Nanobody variants against a methyltransferase DNA binding domain

An exposed aspartate on a helix is the most distinctive residue of this site. It gives a binder a negative charge to answer, while leucine, isoleucine and tyrosine side chains nearby offer greasy and aromatic surface. The target is a methylated-DNA-[protein]-cysteine S-methyltransferase DNA binding domain-containing protein from Kordiimonadaceae, and the binder is a nanobody. Structures and binding outcomes here are all computed, plausible estimates from a prediction model rather than measurements.

Target sequence: MRVRPDVADRIYALVRHVQFGEVASYGMIASLLPGVTARMVGTAMSGAPQDVPWQRIINSGGKISDRDGADRQRLRLEEEGVSFSPSGRISWKQHGWAGPSDDWLASVGLEIPEYLAITQAWPGRR

Starting nanobody sequence: QVQLQESGGGLVQAGGSLRLSCAASGTIPNYRISGWYRQAPGKQREWVAGIFRSGITSYADFVKGRFTISRDNAKNTVFLQMNSLKPEDTAVYYCNREGPGEALEDSPWGKGTQVTVSS

Folding the sequences together gives this model.
Amino acid sequence: MRVRPDVADRIYALVRHVQFGEVASYGMIASLLPGVTARMVGTAMSGAPQDVPWQRIINSGGKISDRDGADRQRLRLEEEGVSFSPSGRISWKQHGWAGPSDDWLASVGLEIPEYLAITQAWPGRR
Amino acid sequence: QVQLQESGGGLVQAGGSLRLSCAASGTIPNYRISGWYRQAPGKQREWVAGIFRSGITSYADFVKGRFTISRDNAKNTVFLQMNSLKPEDTAVYYCNREGPGEALEDSPWGKGTQVTVSS
């Protein structure tokens, strides 16, 4: 499965908003992009350009999925100050992504109530 | 911790105007969105208007063109100018704020201010 280049570019642009020390789930990214699924976000991360902080994208359970490169991803996140519990989970309250910039929201025409309804479903916010 | 106090409600005839105020005391560093909500008797609380820290605003469809949200950062106050009021706008109006990484329901609510619009 591959992601169309124009779709991948939209995913990468949004992922760049996830700041140092923050983490987002694949679903959080997908929720802000019409027609994009969490699976598409994951596929895009495996091919991400060097400037895209792919390490900051994890599953909704707050864990890094078992795969080659999982240890490297965890190390990079720990270098950013992200803490993992003994079960391998992060705290969404401590490290969860705050969301994209106000300018980004304005640029895509996402209204405040639509944005709030989306983000109320994010991990750690229900 | 932050404390929110709504004011400016009252009784007004249909077509009239009111200006609600939401004064904040204490500090919520890095709050992102301030909003107005309302709750009529027997109904769920519903979002009315919101303003980002950047100044970008948004409105529920049922108030577009009639209500304007604004703020005065020096006074830590958010306002709701309500024009062309209708009886269906009758409700208790609340303000709230959302910070990064916080759910809306974890943010403090004020006591609200009653708005009653007579026909």
């Amino acid at each position: 499965m591959r992601v169309r280049p124009d779709v991948a570019d939209r995913i990468y642009a949004l992922v760049r908003h996830v700041q140092f020390g923050e983490v987002a789930s694949y679903g959080m990214i997908a929720s802000l992009l019409p027609g994009v699924t969490a699976r598409m976000v994951g596929t895009a991360m495996s091919g991400a350009p060097q400037d895209v902080p792919w390490q900051r994208i994890i599953n909704s359970g707050g864990k890094i999925s078992d795969r080659d490169g999982a240890d490297r991803q965890r190390l990079r996140l720990e270098e950013e100050g992200v803490s993992f519990s003994p079960s391998g989970r992060i705290s969404w309250k401590q490290h969860g992504w705050a969301g994209p910039s106000d300018d980004w929201l304005a640029s895509v025409g996402l209204e405040i109530p639509e944005y709030l309804a989306i983000t109320q479903a994010w991990p750690g916010r229900r | 911790q932050v404390q929110l106090q709504e004011s400016g409600g009252g009784l007004v005839q249909a077509g009239g105007s009111l200006r609600l105020s939401c004064a904040a005391s204490g500090t919520i560093p890095n709050y992102r969105i301030s909003g107005w909500y309302r709750q009529a008797p027997g109904k769920q609380r519903e979002w009315v208007a919101g303003i980002f820290r950047s100044g970008i605003t948004s409105y529920a469809d049922f108030v577009k063109g009639r209500f304007t949200i604004s703020r005065d950062n020096a006074k830590n106050t958010v306002f709701l100018q309500m024009n062309s009021l209708k009886p269906e706008d009758t409700a208790v109006y609340y303000c709230n704020r959302e910070g990064p990484g916080e759910a809306l329901e974890d943010s403090p609510w004020g006591k609200g201010t009653q708005v009653t619009v007579s026909s």

Residues are numbered sequentially along each chain. The aspartate is the target's D102. In the starting model, the binder's R32 in CDR1 forms a salt bridge with it, and also hydrogen-bonds to Y115 and to the backbone of A98 and P100. From CDR2, F52 packs against D102, L105 and I112, while S54 hydrogen-bonds to D102. CDR3 lies toward the target's L116 and R125. Each variant below changes the running best, which at first is this starting design.

1. Here S54R is examined, in CDR2. Predicted binding to the target is diminished by it. In the running best, S54 hydrogen-bonds to D102 through both its side chain and its backbone. The model gives R54 no reliable placement. Arginine's charge should suit an aspartate, so its much greater size is the likelier problem where a small serine fits. The starting design stays the running best.

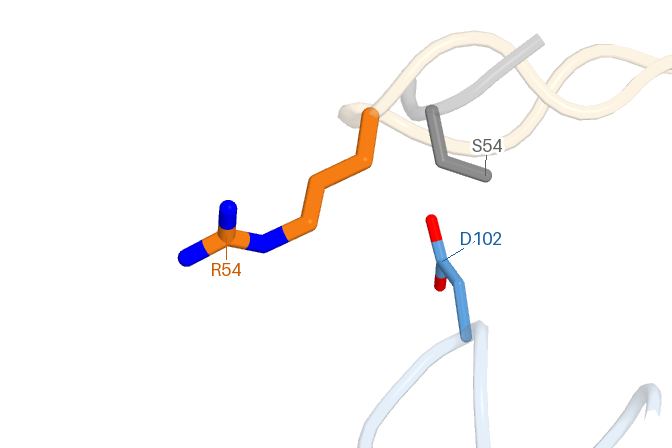
Close-up of S54R beside the target's D102, with the old side chain gray, the new one orange and target residues blue. Dashes in these pictures mark polar contacts in a single prediction; the text follows the consensus of the predictions, so the two can differ.

2. This variant joins R32D in CDR1 with E105N in CDR3. When R32D/E105N is modeled, the complex with the target is destabilized. R32 had bonded to D102, Y115 and the backbone of A98 and P100; D32 has no dependable pose. An acid facing D102 probably swaps attraction for repulsion. E105 had no steady contact to lose, but the pair doesn't separate the two effects. The running best is unchanged.

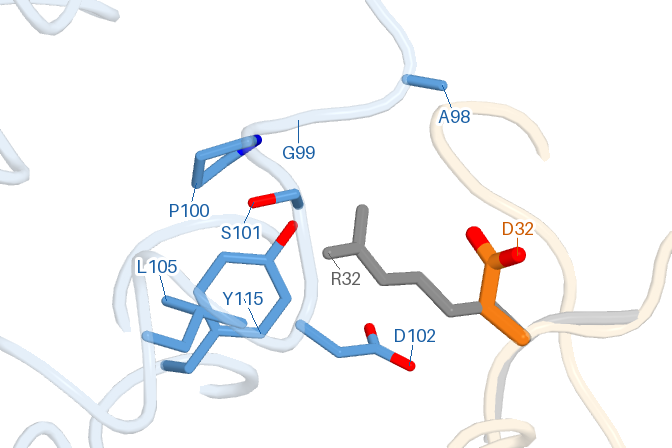
Close-up of R32D, laid onto the earlier design's pose, near the target's A98, P100, D102 and Y115.

3. Applied to this binder, F52I is predicted to be detrimental to binding the target. F52, in CDR2, packs against D102, L105 and I112. Isoleucine is still greasy, yet its position is left uncertain by the model. A plausible reason is that it is smaller and lacks the aromatic ring, so it covers less of this surface. The starting design is kept.

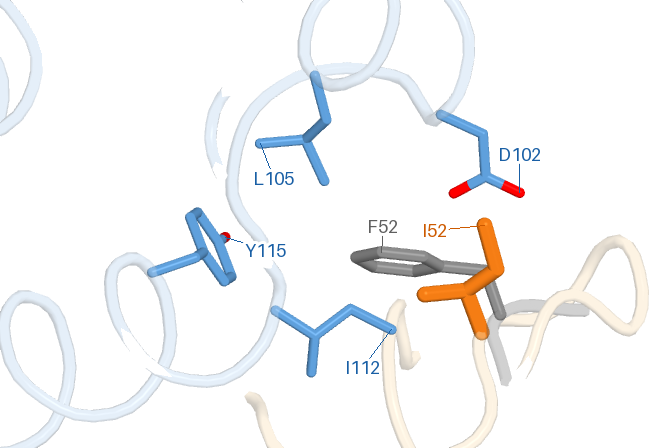
Close-up of F52I near the target's D102, L105, I112 and Y115.

4. Here R32D returns, now paired with L104Q in CDR3. Predicted binding to the target is diminished by R32D/L104Q. The edit at 32 again removes the positive partner of D102, and the likely cost is again acid against acid. L104 had only a slight contact with Q120, and neither new side chain is placed with confidence. The share owed to L104Q is unknown. The starting design still leads.

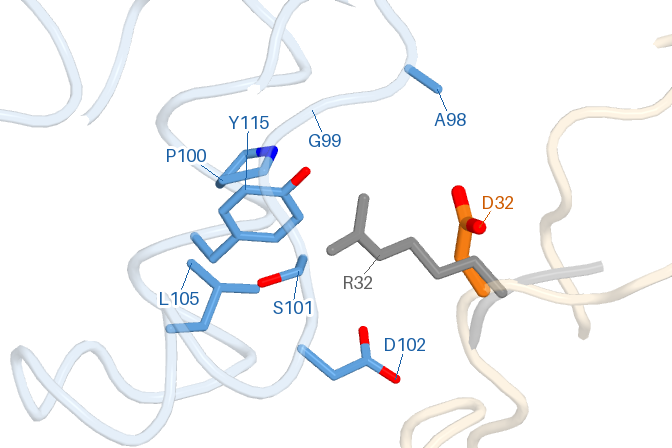
Close-up of R32D, laid onto the earlier design's pose, near the target's A98, P100, D102 and Y115.

5. This variant makes two CDR3 edits, G101R and A103S. When G101R/A103S is modeled, the complex with the target is stabilized. G101 had grazed R125; R101 instead forms a salt bridge with the target's E22 and hydrogen-bonds to the backbone of G96. S103 packs against R125 as A103 did. R32 also gains packing on Y115, and the backbone of P100 gains a hydrogen bond to R125. The new opposite-charge pairing probably helps, though the edits aren't separated here. This variant becomes the running best.

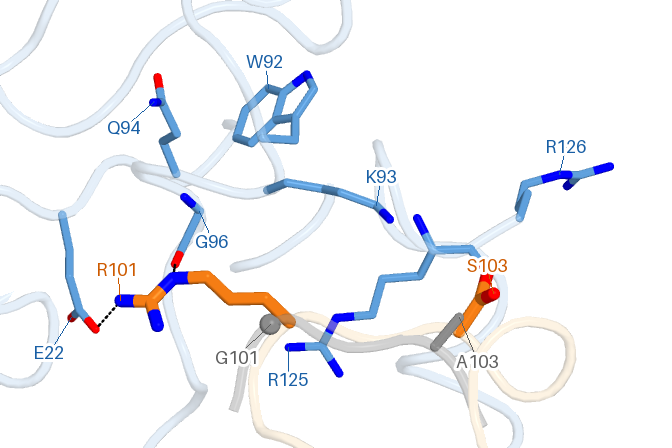
Close-up of G101R/A103S near the target's E22, G96 and R125.

6. This variant combines G50T in CDR2 with E105D in CDR3. Applied to this binder, G50T/E105D is predicted to be strongly detrimental to binding the target. G50 had only a light touch on I112, and E105 had no steady partner. Both replacements are left without a trustworthy pose. Threonine's added bulk may not fit where glycine sat, but the pair alone can't assign the loss. The running best remains G101R/A103S.

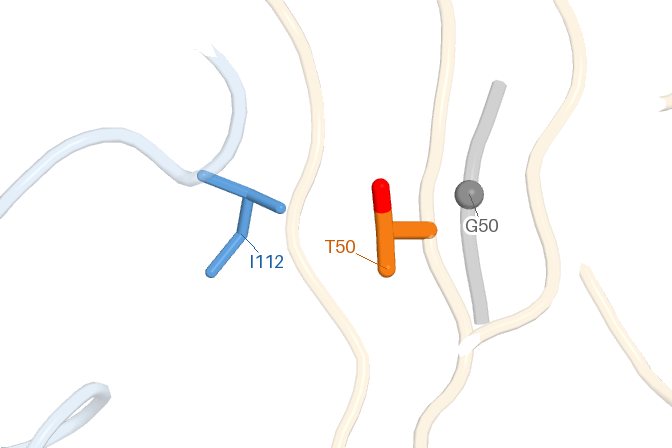
Close-up of G50T near the target's I112.

7. Here G50T is examined alone. Predicted binding to the target is greatly diminished by it. The single edit is enough for a large loss, without any change at 105. G50's contact with I112 was slight, so lost contact explains little; the extra side chain, in a place that had none, is the more likely cause. T50 has no settled position in the model. The running best is retained.

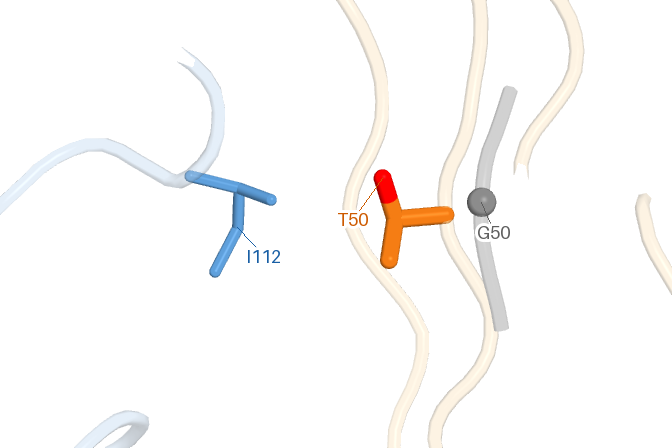
Close-up of G50T near the target's I112.

8. This variant places two positive charges in CDR2, F52K and I56R. When F52K/I56R is modeled, the complex with the target is severely destabilized. F52 had packed on D102, L105 and I112, and I56 on D102. Both new residues could in principle attract the acids D102 and D103, but neither gets a firm pose. Replacing an aromatic ring with a charged chain probably costs the greasy contact with L105 and I112. The separate effect of I56R is unresolved, and the running best stands.

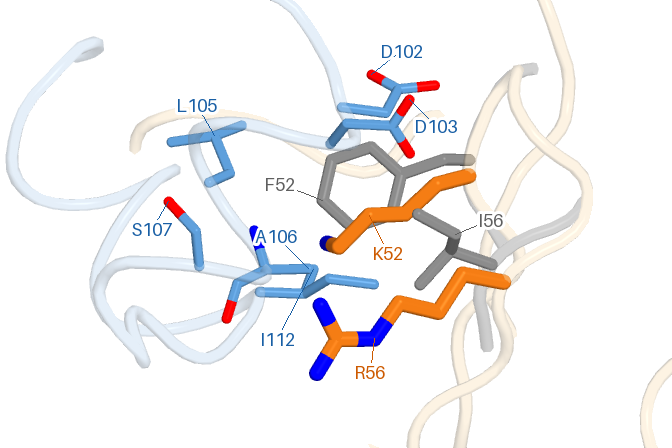
Close-up of F52K/I56R, laid onto the earlier design's pose, near the target's D102, D103, L105 and I112.

9. This variant joins F52E in CDR2 with E105Y in CDR3. Applied to this binder, F52E/E105Y is predicted to be strongly detrimental to binding the target. Glutamate gives up the aromatic packing of F52 and brings a negative charge toward D102, a likely double penalty. Neither E52 nor Y105 is confidently positioned. E105 had no steady contact beforehand, and its part in the loss can't be isolated. The running best carries on.

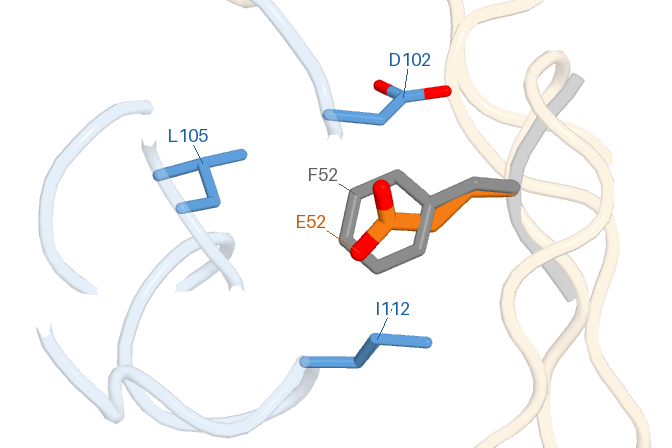
Close-up of F52E, laid onto the earlier design's pose, near the target's D102, L105 and I112.

10. Here R101E is examined, reversing the charge at a CDR3 position in the running best. Predicted binding to the target is greatly diminished by it. R101 had paired with E22 and hydrogen-bonded to the backbone of G96. E101 has no clear pose, and an acid near E22 would be expected to repel rather than attract. G101R/A103S remains the running best.

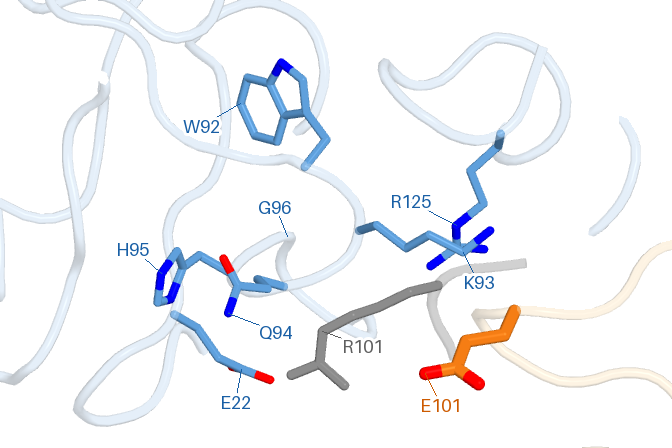
Close-up of R101E near the target's E22, G96 and R125.

11. When R53N is modeled, in CDR2, the complex with the target is essentially unaffected. Both R53 and N53 make only a marginal contact with D102, so little at this position seems to depend on the charge. A salt bridge between the binder's E98 and R125 appears in this variant, without a clear predicted benefit. The edit isn't carried forward.

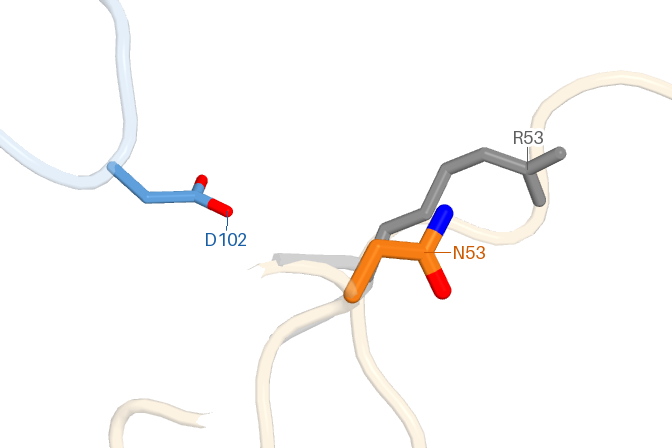
Close-up of R53N near the target's D102.

12. This variant combines S58M in CDR2 with L104F in CDR3. Applied to this binder, S58M/L104F is predicted to be beneficial for binding the target. S58 had packed on I112; M58 reaches A106 and E111 as well. L104 had packed on Q120, whereas F104 packs on L116. I56 gains D103, E105 gains Q120, and E98 pairs with R125, while R32 loses packing on Y115 and I33 loses L116. Larger nonpolar side chains probably help, but the gain belongs to the pair. It becomes the running best.

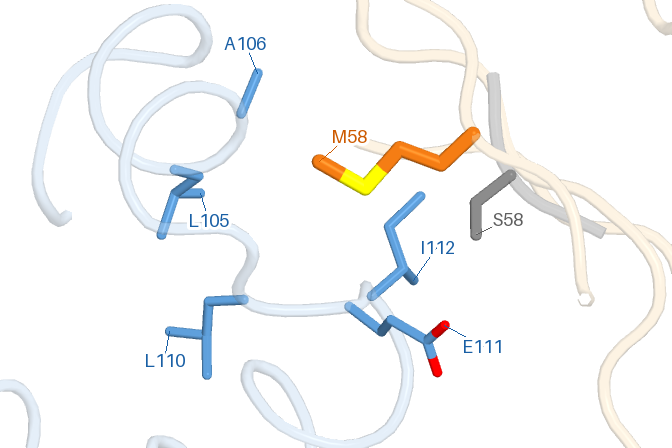
Close-up of S58M near the target's A106, E111 and I112.

13. Here E98D and P100G are examined together, both in CDR3. Predicted binding to the target is diminished by E98D/P100G. D98 still packs on L116 but loses the salt bridge with R125, and G100 loses its backbone hydrogen bond to R125. Contacts of I33, S54 and M58 thin out too. Aspartate's shorter chain may offer L116 less nonpolar surface, but the edits aren't separated. The running best is unchanged.

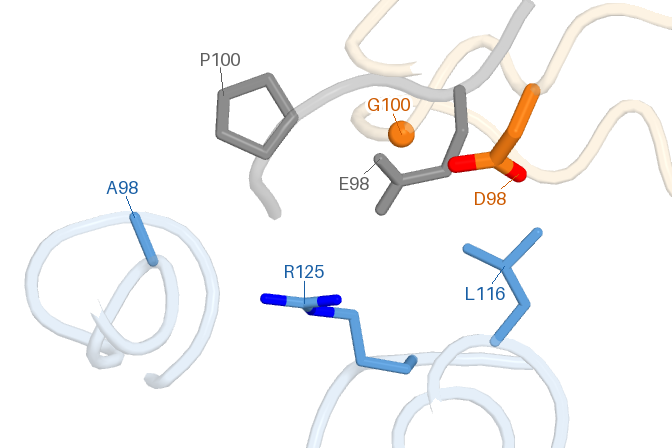
Close-up of E98D/P100G near the target's A98, L116 and R125.

14. When E98I is modeled, the complex with the target is greatly stabilized. I98 keeps the packing on L116 and gives up the salt bridge with R125. The backbone of R101 gains a hydrogen bond to R125, while that of S54 loses one to D102. A greasy side chain probably suits L116 better than a charged one, enough to outweigh the lost pairing. This variant becomes the running best.

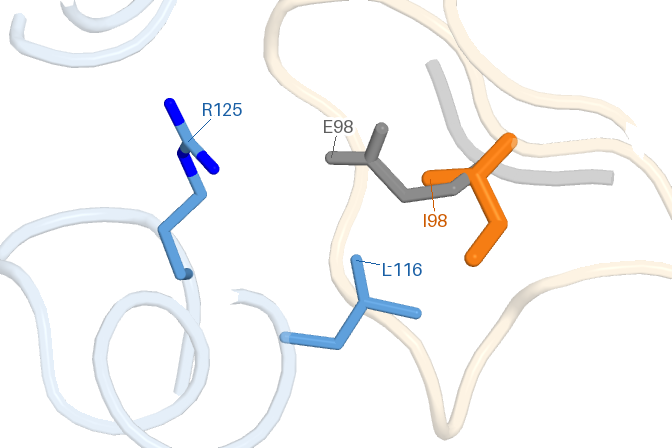
Close-up of E98I near the target's L116 and R125.

15. This variant joins R32H in CDR1 with F104L in CDR3. Applied to this binder, R32H/F104L is predicted to be about neutral for binding the target. H32 keeps a hydrogen bond to D102 and packs on Y115, but loses the bonds to A98 and P100. L104 loses steady contact, including packing on L116. Histidine's polar, aromatic ring may partly replace arginine, though the contacts don't explain why the overall result is so even. The edit isn't adopted.

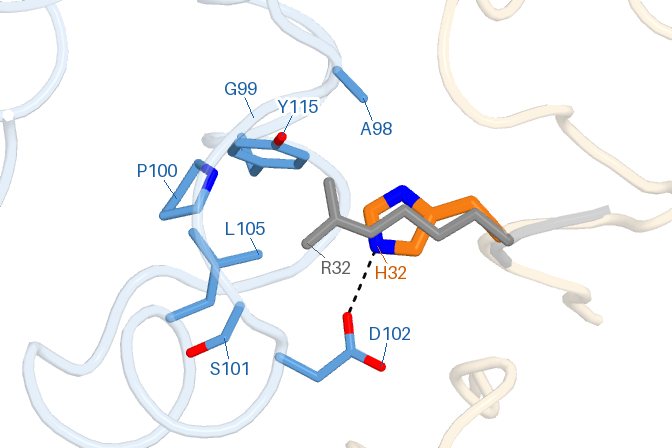
Close-up of R32H near the target's A98, P100, D102 and Y115.

The overall best is the E98I variant, predicted to bind far better than the start. It carries S58M, E98I, G101R, A103S and L104F.

Final nanobody sequence: QVQLQESGGGLVQAGGSLRLSCAASGTIPNYRISGWYRQAPGKQREWVAGIFRSGITMYADFVKGRFTISRDNAKNTVFLQMNSLKPEDTAVYYCNRIGPRESFEDSPWGKGTQVTVSS

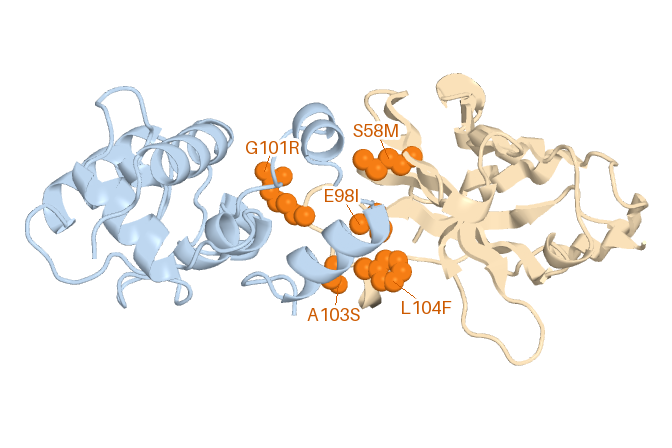
The whole final complex, with the target pale blue, the binder pale orange and the side chains that differ from the start shown as orange spheres.

What this target wants, as far as the predictions favor anything, is charge matched at its edges and greasy surface between. Around D102, they favor a positive residue at binder position 32 and disfavor an acid; histidine looks tolerable, though it was seen only alongside F104L. Position 52 favors the large aromatic phenylalanine: isoleucine alone fares worse, and lysine and glutamate do much worse in paired edits. Position 54 favors small, polar serine over arginine, and position 50 needs glycine's lack of bulk. Position 53 matters little.

In CDR3, position 101 favors arginine, which can answer E22, and an acid there should be avoided. Position 98 favors greasy isoleucine against L116, even at the price of a salt bridge with R125. Methionine at 58 and phenylalanine at 104 look useful together, but their separate worth is unknown, as is that of serine at 103. Position 105 was never changed alone, so it offers no firm lesson.